Scientist: What is the target?

Colleague: It is archease from an Anaerolineae bacterium. The sequence used here may be a single domain of the protein.

Scientist: And the site?

Colleague: It covers one face of a helix, along with nearby strands and loops. A 94-residue minibinder meets it with two helices. All the structures and binding outcomes we discuss come from a prediction model, and none is measured.

Scientist: Here is the target sequence: MVVREERPQAPSYRPLEHTADLGLEVWARSLPELYATAAEGMCALYFDLAAVEPREEREIFARGHDREELLIDWLGNLLYAIEVEHFLPRRFEVVELQDNALRARVWGEPFDPKRHRWRTGIKAATYHNLRVAQNGEGLWTTTIIFDT

And this is the starting binder: MSRRDRDEEDRKYLKALLYRLYVIVSSFLEDYRRGRYDKEDFILRLRQFRGMKEYFFDENIEAQERVWELYERIYYEGDLDASEELYEVLRRLL

Here is the predicted structure of the unmutated complex.
Amino acid sequence: MVVREERPQAPSYRPLEHTADLGLEVWARSLPELYATAAEGMCALYFDLAAVEPREEREIFARGHDREELLIDWLGNLLYAIEVEHFLPRRFEVVELQDNALRARVWGEPFDPKRHRWRTGIKAATYHNLRVAQNGEGLWTTTIIFDT
Amino acid sequence: MSRRDRDEEDRKYLKALLYRLYVIVSSFLEDYRRGRYDKEDFILRLRQFRGMKEYFFDENIEAQERVWELYERIYYEGDLDASEELYEVLRRLL
Repeated sequence: MVVREERPQAPSYRPLEHTADLGLEVWARSLPELYATAAEGMCALYFDLAAVEPREEREIFARGHDREELLIDWLGNLLYAIEVEHFLPRRFEVVELQDNALRARVWGEPFDPKRHRWRTGIKAATYHNLRVAQNGEGLWTTTIIFDT
Repeated sequence: MSRRDRDEEDRKYLKALLYRLYVIVSSFLEDYRRGRYDKEDFILRLRQFRGMKEYFFDENIEAQERVWELYERIYYEGDLDASEELYEVLRRLL
């Protein structure tokens, strides 16, 4: 018997269960929503996202030769902002998406150890079985495995 | 976007690429030194940096060119031992 998950609200994300790897499932009605939702889900795995206020806006760009490479670059640039710039993203809007590039508005705030809590440190999103595609109902989906 | 703004944008993007490369190489070397590594997985993770040279700028250009040379040896020629020097060059550059 093939067990199908109930169709979740779109956009949405869900942590992977029953695996040793940290990962995320993502669903969205459009590719821009998919990239924004993947970012939100990654950040929610990394830290207590609900505690972050969307006080400061930044612009983040990403590039790739295909949808999968673009996703890796997008999430990688967010990880750079978190780890190097000490900026915790809260809200994401992909405002421009071309075949090989995206531009996003990202709201968040500097890390504050009195208000913010880390969860699982993420080094990178990986190419492991990575596929960004529409399913049979036209929803964009992906499953992301993280290197921790 | 003006020429100056584009140049600044390219510098920011390169810094992010170099940091991400450093993280991946650092993680690989921990496993490599123990003899517990997956070459195909590492090469696949390096794929994202193929266009990195496009964003090079004049400051520290010699180090950037060395990073690219070592990256090419690893990614295109499979010379995993070059990862040690790549790590050290990146560490000093960042």

What happens on changing the binder's arginine 20 to histidine?

Colleague: That is predicted to weaken binding. From the binder's first helix, Arg20 forms a salt bridge with the target's Asp73, hydrogen bonds to Asn77 and lies against Gly76. Histidine keeps only the Gly76 contact. Being shorter and mostly uncharged, it probably cannot replace arginine's polar interactions. The starting design remains the incumbent, our best so far.

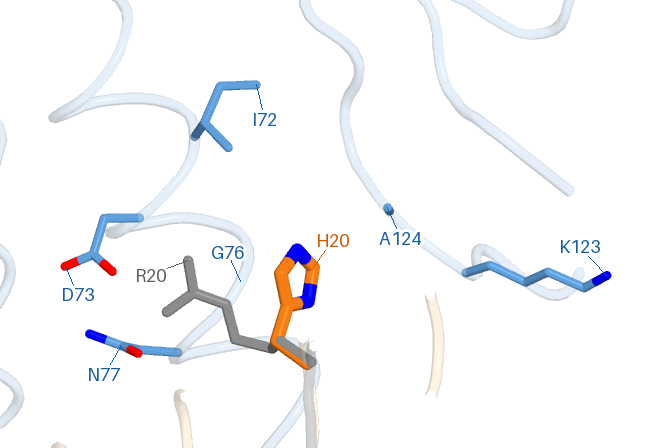
Arginine 20 to histidine near Asp73, Gly76 and Asn77, with the old side chain gray, the new one orange and target residues blue. Here and below, any dashes link polar atoms that lie close in one sampled model; a bond that most other predictions lack is treated as absent in the text.

Scientist: What about serine 27 to arginine together with arginine 47 to isoleucine?

Colleague: Computed binding goes down, so neither is kept. Position 27 only grazes the target around Lys123 with either side chain. On the binder's second helix, Arg47 pairs with the target's Asp66, whereas isoleucine merely brushes Glu69. Losing a positive charge beside this acidic patch is a plausible cause, though the variant doesn't separate the substitutions.

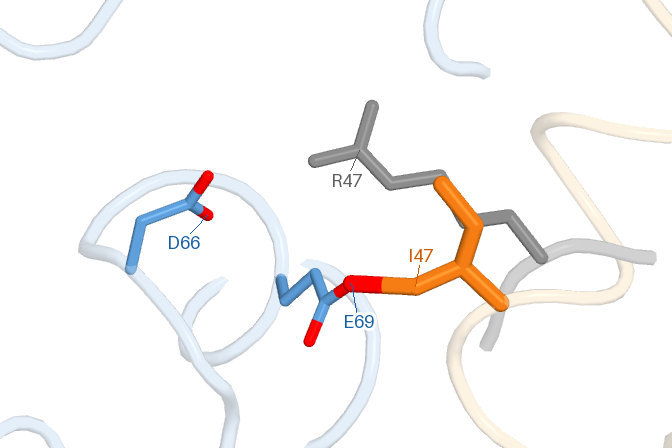
Arginine 47 to isoleucine, with the target's Asp66 and Glu69.

Scientist: And lysine 15 to serine with tyrosine 19 to valine?

Colleague: This variant is predicted to bind more weakly, and the incumbent stands. Ser15 settles against the target's Tyr80, which lysine hardly reached. But the binder's Tyr19 spans Tyr80, Glu83 and Val84, and the smaller valine reaches only Tyr80. That lost coverage may outweigh anything serine adds.

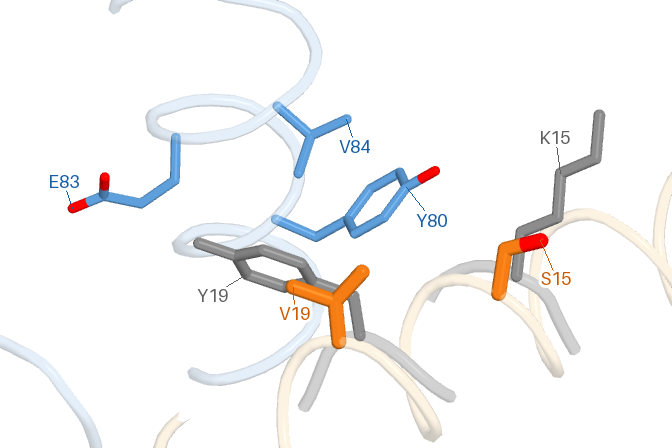
Tyrosine 19 to valine and lysine 15 to serine, beside the target's Tyr80, Glu83 and Val84.

Scientist: How does lysine 12 to tyrosine fare alongside arginine 45 to phenylalanine?

Colleague: The pair is predicted to be beneficial and becomes the incumbent. Lys12 had no lasting contact, while tyrosine rests against the target's Tyr80 and Glu85 and hydrogen bonds to the latter. Position 45 trades a salt bridge with the target's Asp147 for packing against Ala124 and Thr126. Both rings cover new surface, so either or both could account for the gain.

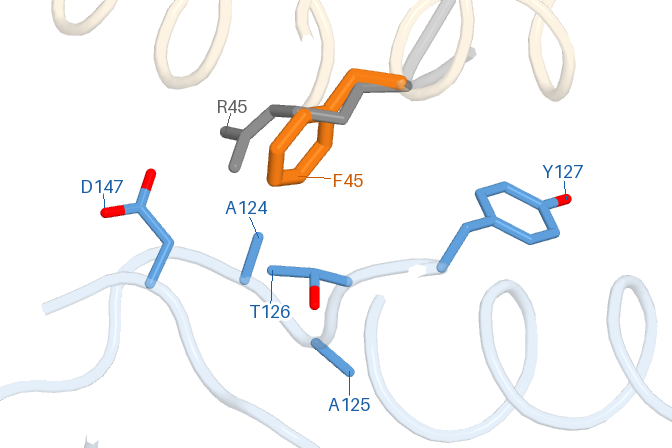
Arginine 45 to phenylalanine, with the target's Ala124, Thr126 and Asp147.

Scientist: What does alanine 16 to isoleucine do?

Colleague: It is predicted to strengthen binding and is carried forward. Alanine touched only the target's Tyr80, and isoleucine reaches Asn77 as well. The larger nonpolar side chain seems to fill spare room against the target helix, enough to offset the binder's Glu9 losing contact with the target's Phe61.

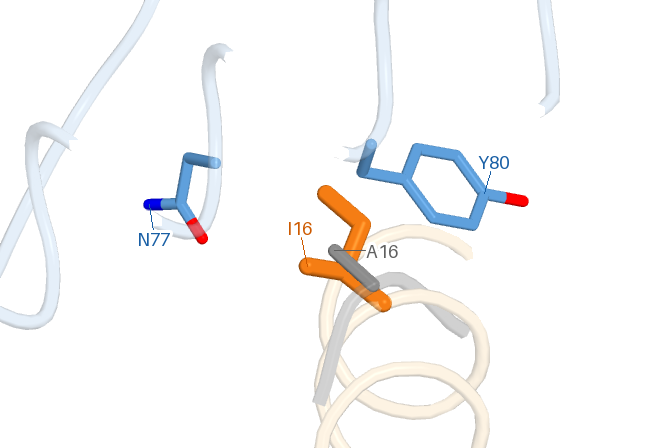
Alanine 16 to isoleucine, against the target's Asn77 and Tyr80.

Scientist: And serine 27 to arginine on its own?

Colleague: That is predicted to be neutral, so serine stays. In this incumbent, Ser27 lies against the target's Lys123 and hydrogen bonds to Asp147. Arginine keeps the packing and makes a salt bridge with Asp147, apparently an even trade. This hints that losing Arg47 drove the earlier paired result, although the background has since changed.

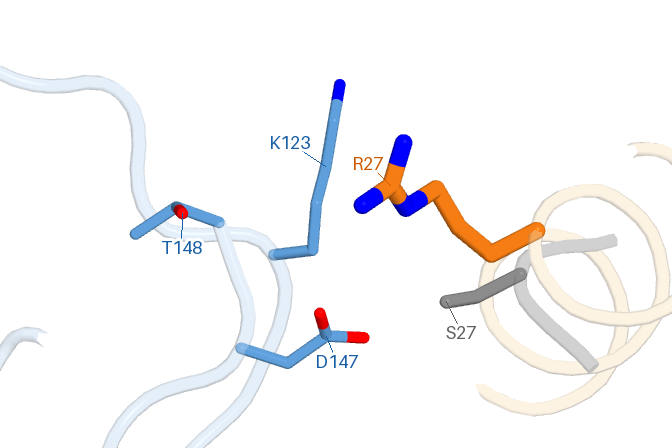
Serine 27 to arginine, near the target's Lys123 and Asp147.

Scientist: Suppose we change tyrosine 13 to lysine and phenylalanine 45 to asparagine?

Colleague: Computed binding goes up, making this the new incumbent. Tyr13 lay against the target's Arg63 and Asp73, hydrogen bonding to Asp73. Lysine instead forms a salt bridge with Asp73 and a hydrogen bond to Asn77. Asn45 gives up phenylalanine's contacts with the target's Ala124 and Ala125, keeps Thr126, and hydrogen bonds to the backbone of Tyr127. An amide is well suited to exposed loop backbone.

Elsewhere, the binder's Ile24, Arg47 and Glu54 gain contacts with the target's Ala124, Tyr127 and Arg63, respectively. Neither substitution can claim the credit alone.

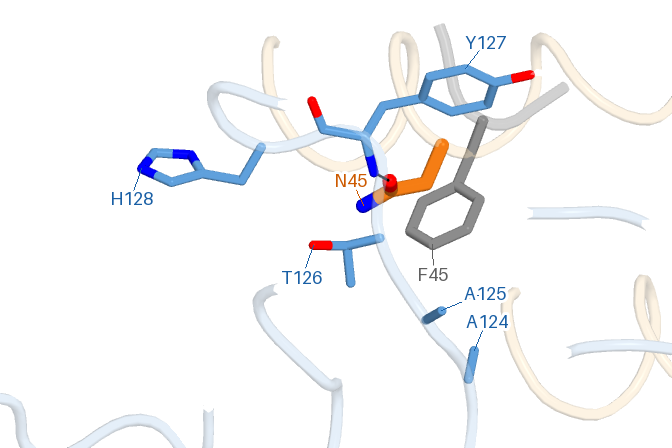
Phenylalanine 45 to asparagine, along the target's stretch from Ala124 to His128.

Scientist: What is the result for tyrosine 19 to leucine?

Colleague: It is computed to be unfavorable, so tyrosine remains. Like valine, leucine keeps the target's Tyr80 but misses Glu83 and Val84, and the binder's Lys13, Ile16 and Ile24 also lose contacts. With no second substitution involved, this suggests the site needs tyrosine's reach and that greasiness is not enough.

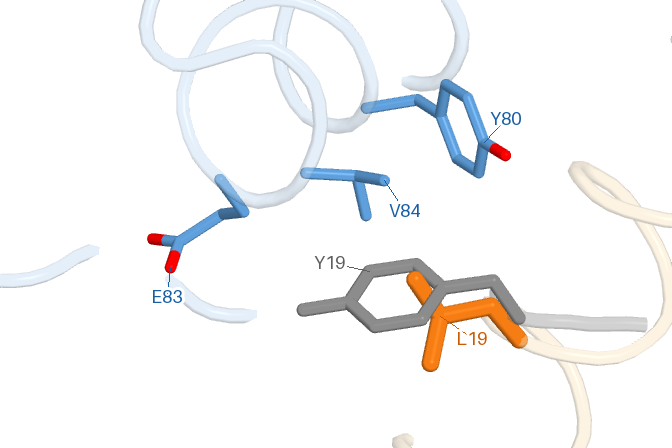
Tyrosine 19 to leucine, with the target's Tyr80, Glu83 and Val84.

Scientist: How about isoleucine 16 to leucine plus isoleucine 24 to tyrosine?

Colleague: Together they are predicted to be deleterious, and both isoleucines stay. Leu16 still meets the target's Asn77 and Tyr80, while Tyr24 keeps Ala124 and adds a hydrogen bond to the Ala125 backbone. Those contacts don't explain the drop. The binder's Lys13 loses the target's Asn77 and its Gln48 loses Ile72, so the fit may be disturbed more widely.

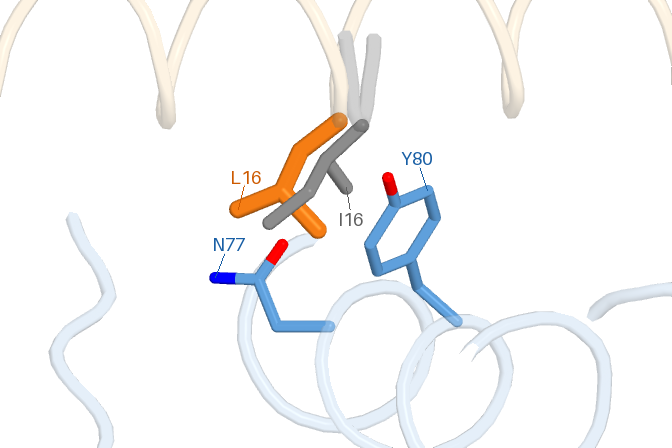
Isoleucine 16 to leucine, beside the target's Asn77 and Tyr80.

Scientist: And arginine 20 to glutamate with serine 27 to glutamate?

Colleague: These are predicted to weaken binding greatly and are dropped. The model finds no reliable placement for the binder, so there are no new contacts to read. Arg20 had paired with the target's Asp73, and Ser27 had hydrogen bonded to Lys123 and Asp147. Each glutamate would bring negative charge near an aspartate, making repulsion a reasonable inference.

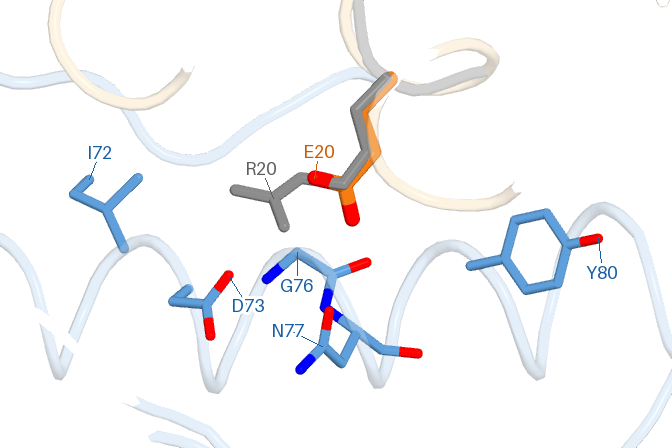
Arginine 20 to glutamate, with the variant overlaid on the earlier design's pose near the target's Asp73, Gly76 and Asn77.

Scientist: What comes of lysine 13 to threonine?

Colleague: Computed binding is essentially unchanged, and the incumbent keeps lysine. Threonine makes no stable contact, giving up both the salt bridge to the target's Asp73 and the hydrogen bond to Asn77. Those bonds therefore seem dispensable, perhaps because the binder's Arg20 engages the same partners.

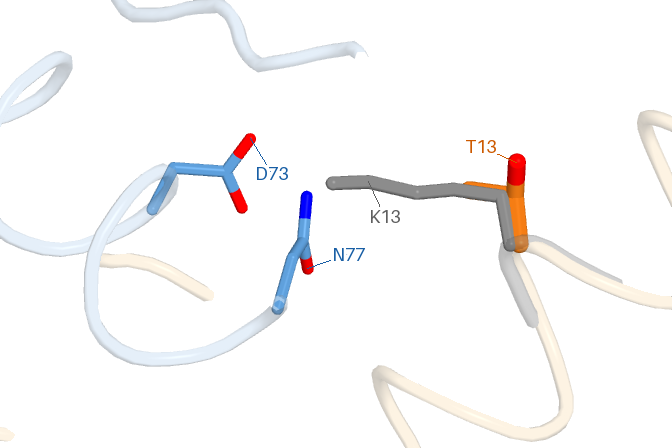
Lysine 13 to threonine, with the target's Asp73 and Asn77.

Scientist: What if we combine tyrosine 19 to phenylalanine and arginine 47 to phenylalanine?

Colleague: The variant is predicted to bind far more weakly, so the incumbent holds. The binder adopts a different pose, with Phe19 against the target's Ile82, Glu83, His86 and Phe111. Phe47 has no consistent partner, where arginine held the target's Asp66 and Tyr127. A hydroxyl and a charge disappear together, so we can't tell which loss moves the binder.

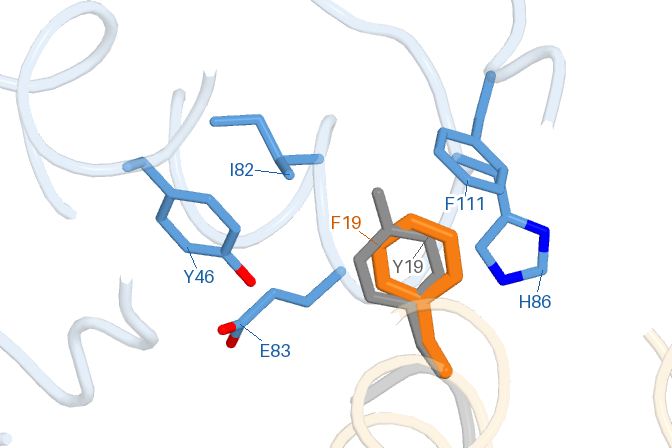
Tyrosine 19 to phenylalanine, with the old binder overlaid on the new pose near the target's Ile82, Glu83, His86 and Phe111.

Scientist: And lysine 13 to asparagine with isoleucine 16 to methionine?

Colleague: That combination is computed to be unfavorable and isn't adopted. Asn13 lets go of the target's Asp73 and Asn77, but threonine did so without a penalty. Suspicion thus falls on Met16, although it still touches the target's Asn77 and Tyr80. A flexible chain may fit less snugly than branched isoleucine, but the contacts don't establish that.

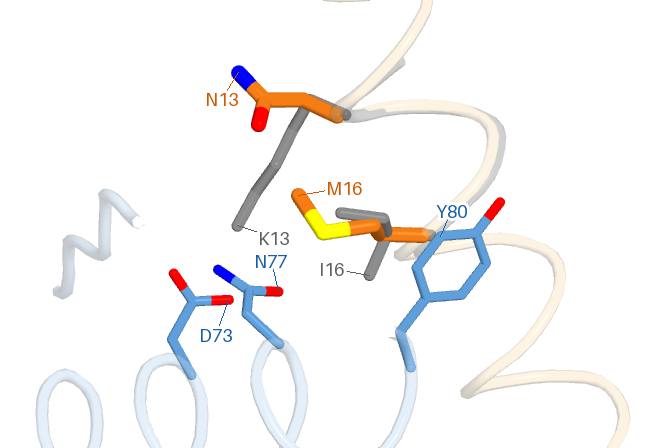
Isoleucine 16 to methionine and lysine 13 to asparagine, near the target's Asp73, Asn77 and Tyr80.

Scientist: How do serine 27 to tyrosine and glutamate 54 to valine turn out?

Colleague: Computed binding goes down sharply, and neither is retained. Tyr27 still leans on the target's Lys123 but lacks serine's hydrogen bonds to Lys123 and Asp147. Val54 loses glutamate's salt bridge to the target's Arg63. The binder's Arg20, Glu30 and Asp41 also lose bonds to the target's Asn77, Lys123 and His128, respectively. Since arginine fits at 27, size alone seems a poorer explanation than this broad loss of polar pairing.

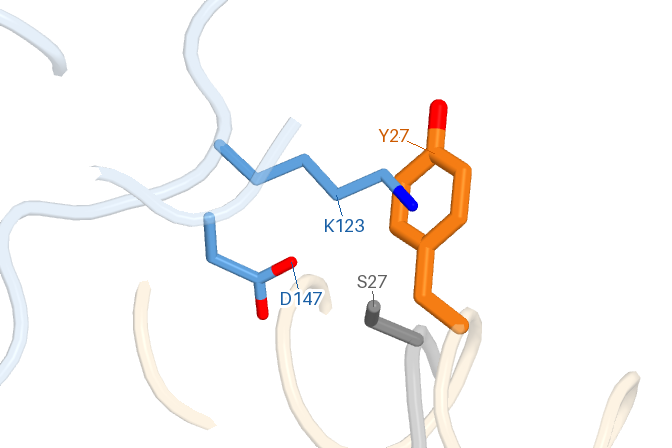
Serine 27 to tyrosine, beside the target's Lys123 and Asp147.

Scientist: What about lysine 15 to arginine?

Colleague: The substitution is predicted to be neutral, leaving the incumbent in place. Either side chain just skims the target's Tyr80, so exchanging one positive residue for another at this edge probably matters little. The binder's Lys13 loses its hydrogen bond to the target's Asn77, again without evident cost.

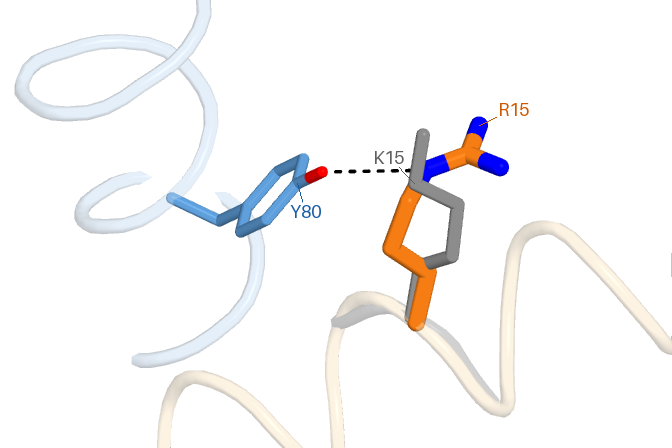
Lysine 15 to arginine, next to the target's Tyr80.

Scientist: And tyrosine 19 to tryptophan with arginine 47 to valine?

Colleague: They are predicted to be strongly deleterious and are set aside. The pose changes again, putting Trp19 against the target's Ile82, Glu83, His86 and Phe111, while Val47 makes no lasting contact. Both variants that shift this way replace Tyr19 and Arg47, suggesting that one or both help fix the binder's orientation.

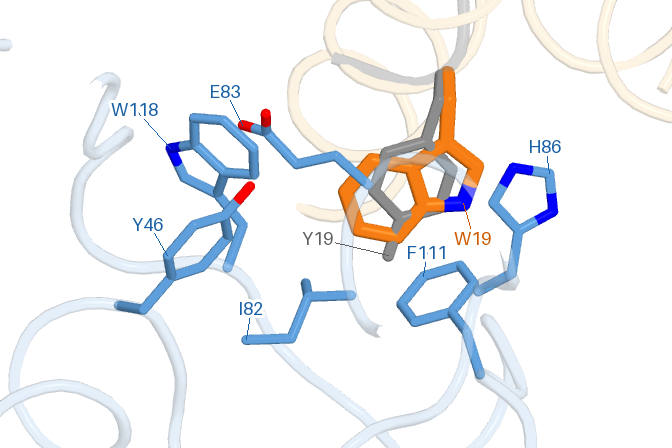
Tyrosine 19 to tryptophan, with the old binder overlaid on the new pose near the target's Ile82, Glu83, His86 and Phe111.

Scientist: What happens with tyrosine 19 to valine and asparagine 45 to tyrosine?

Colleague: This pair is computed to be highly unfavorable, so the incumbent stays. Val19 again reaches only the target's Tyr80. Tyr45 lies against the target's Ile72, Ala124 and Tyr127 and shifts the backbone hydrogen bond from Tyr127 to Ala125. The binder's Lys13 and Ile16 lose contacts too. Phenylalanine at 45 belonged to an earlier incumbent, so a ring there need not be the problem, and shrinking Tyr19 probably contributes.

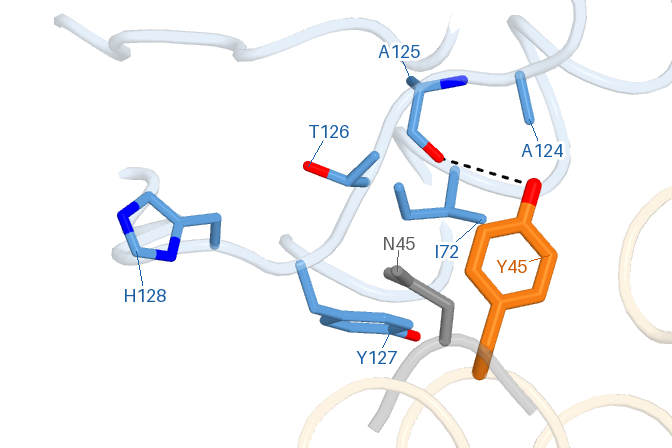
Asparagine 45 to tyrosine, among the target's Ile72, Ala124, Ala125 and Tyr127.

Scientist: Which design comes out best overall?

Colleague: The one carrying lysine 12 to tyrosine, tyrosine 13 to lysine, alanine 16 to isoleucine and arginine 45 to asparagine. It is predicted to bind much more tightly than the start, with a confidently modelled interface.

Its sequence is: MSRRDRDEEDRYKLKILLYRLYVIVSSFLEDYRRGRYDKEDFILNLRQFRGMKEYFFDENIEAQERVWELYERIYYEGDLDASEELYEVLRRLL

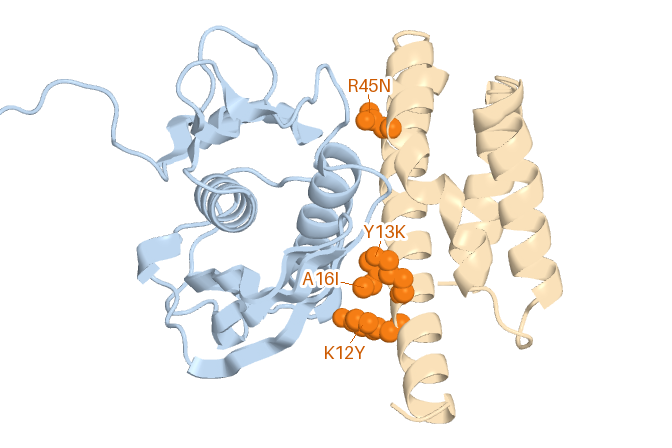
The whole final complex, with the target pale blue, the binder pale orange and side chains that differ from the start as orange spheres.

Scientist: So what does this target want from a binder?

Colleague: The predictions most clearly favor three side chains on the binder's first helix: isoleucine at 16 against the target's Asn77 and Tyr80, tyrosine at 19 spanning Tyr80, Glu83 and Val84, and arginine at 20 pairing with Asp73.

With evidence only from paired substitutions, they also favor tyrosine at 12 by the target's Glu85, asparagine at 45 for the Tyr127 backbone, arginine at 47 for Asp66 and glutamate at 54 for Arg63. Position 27 accepts serine or arginine, both able to bond to the target's Asp147, while 13 and 15 allow some variation.

They disfavor smaller aliphatic residues at 19, removing the positive charge at 20 or 47, and placing acids beside the target's aspartates.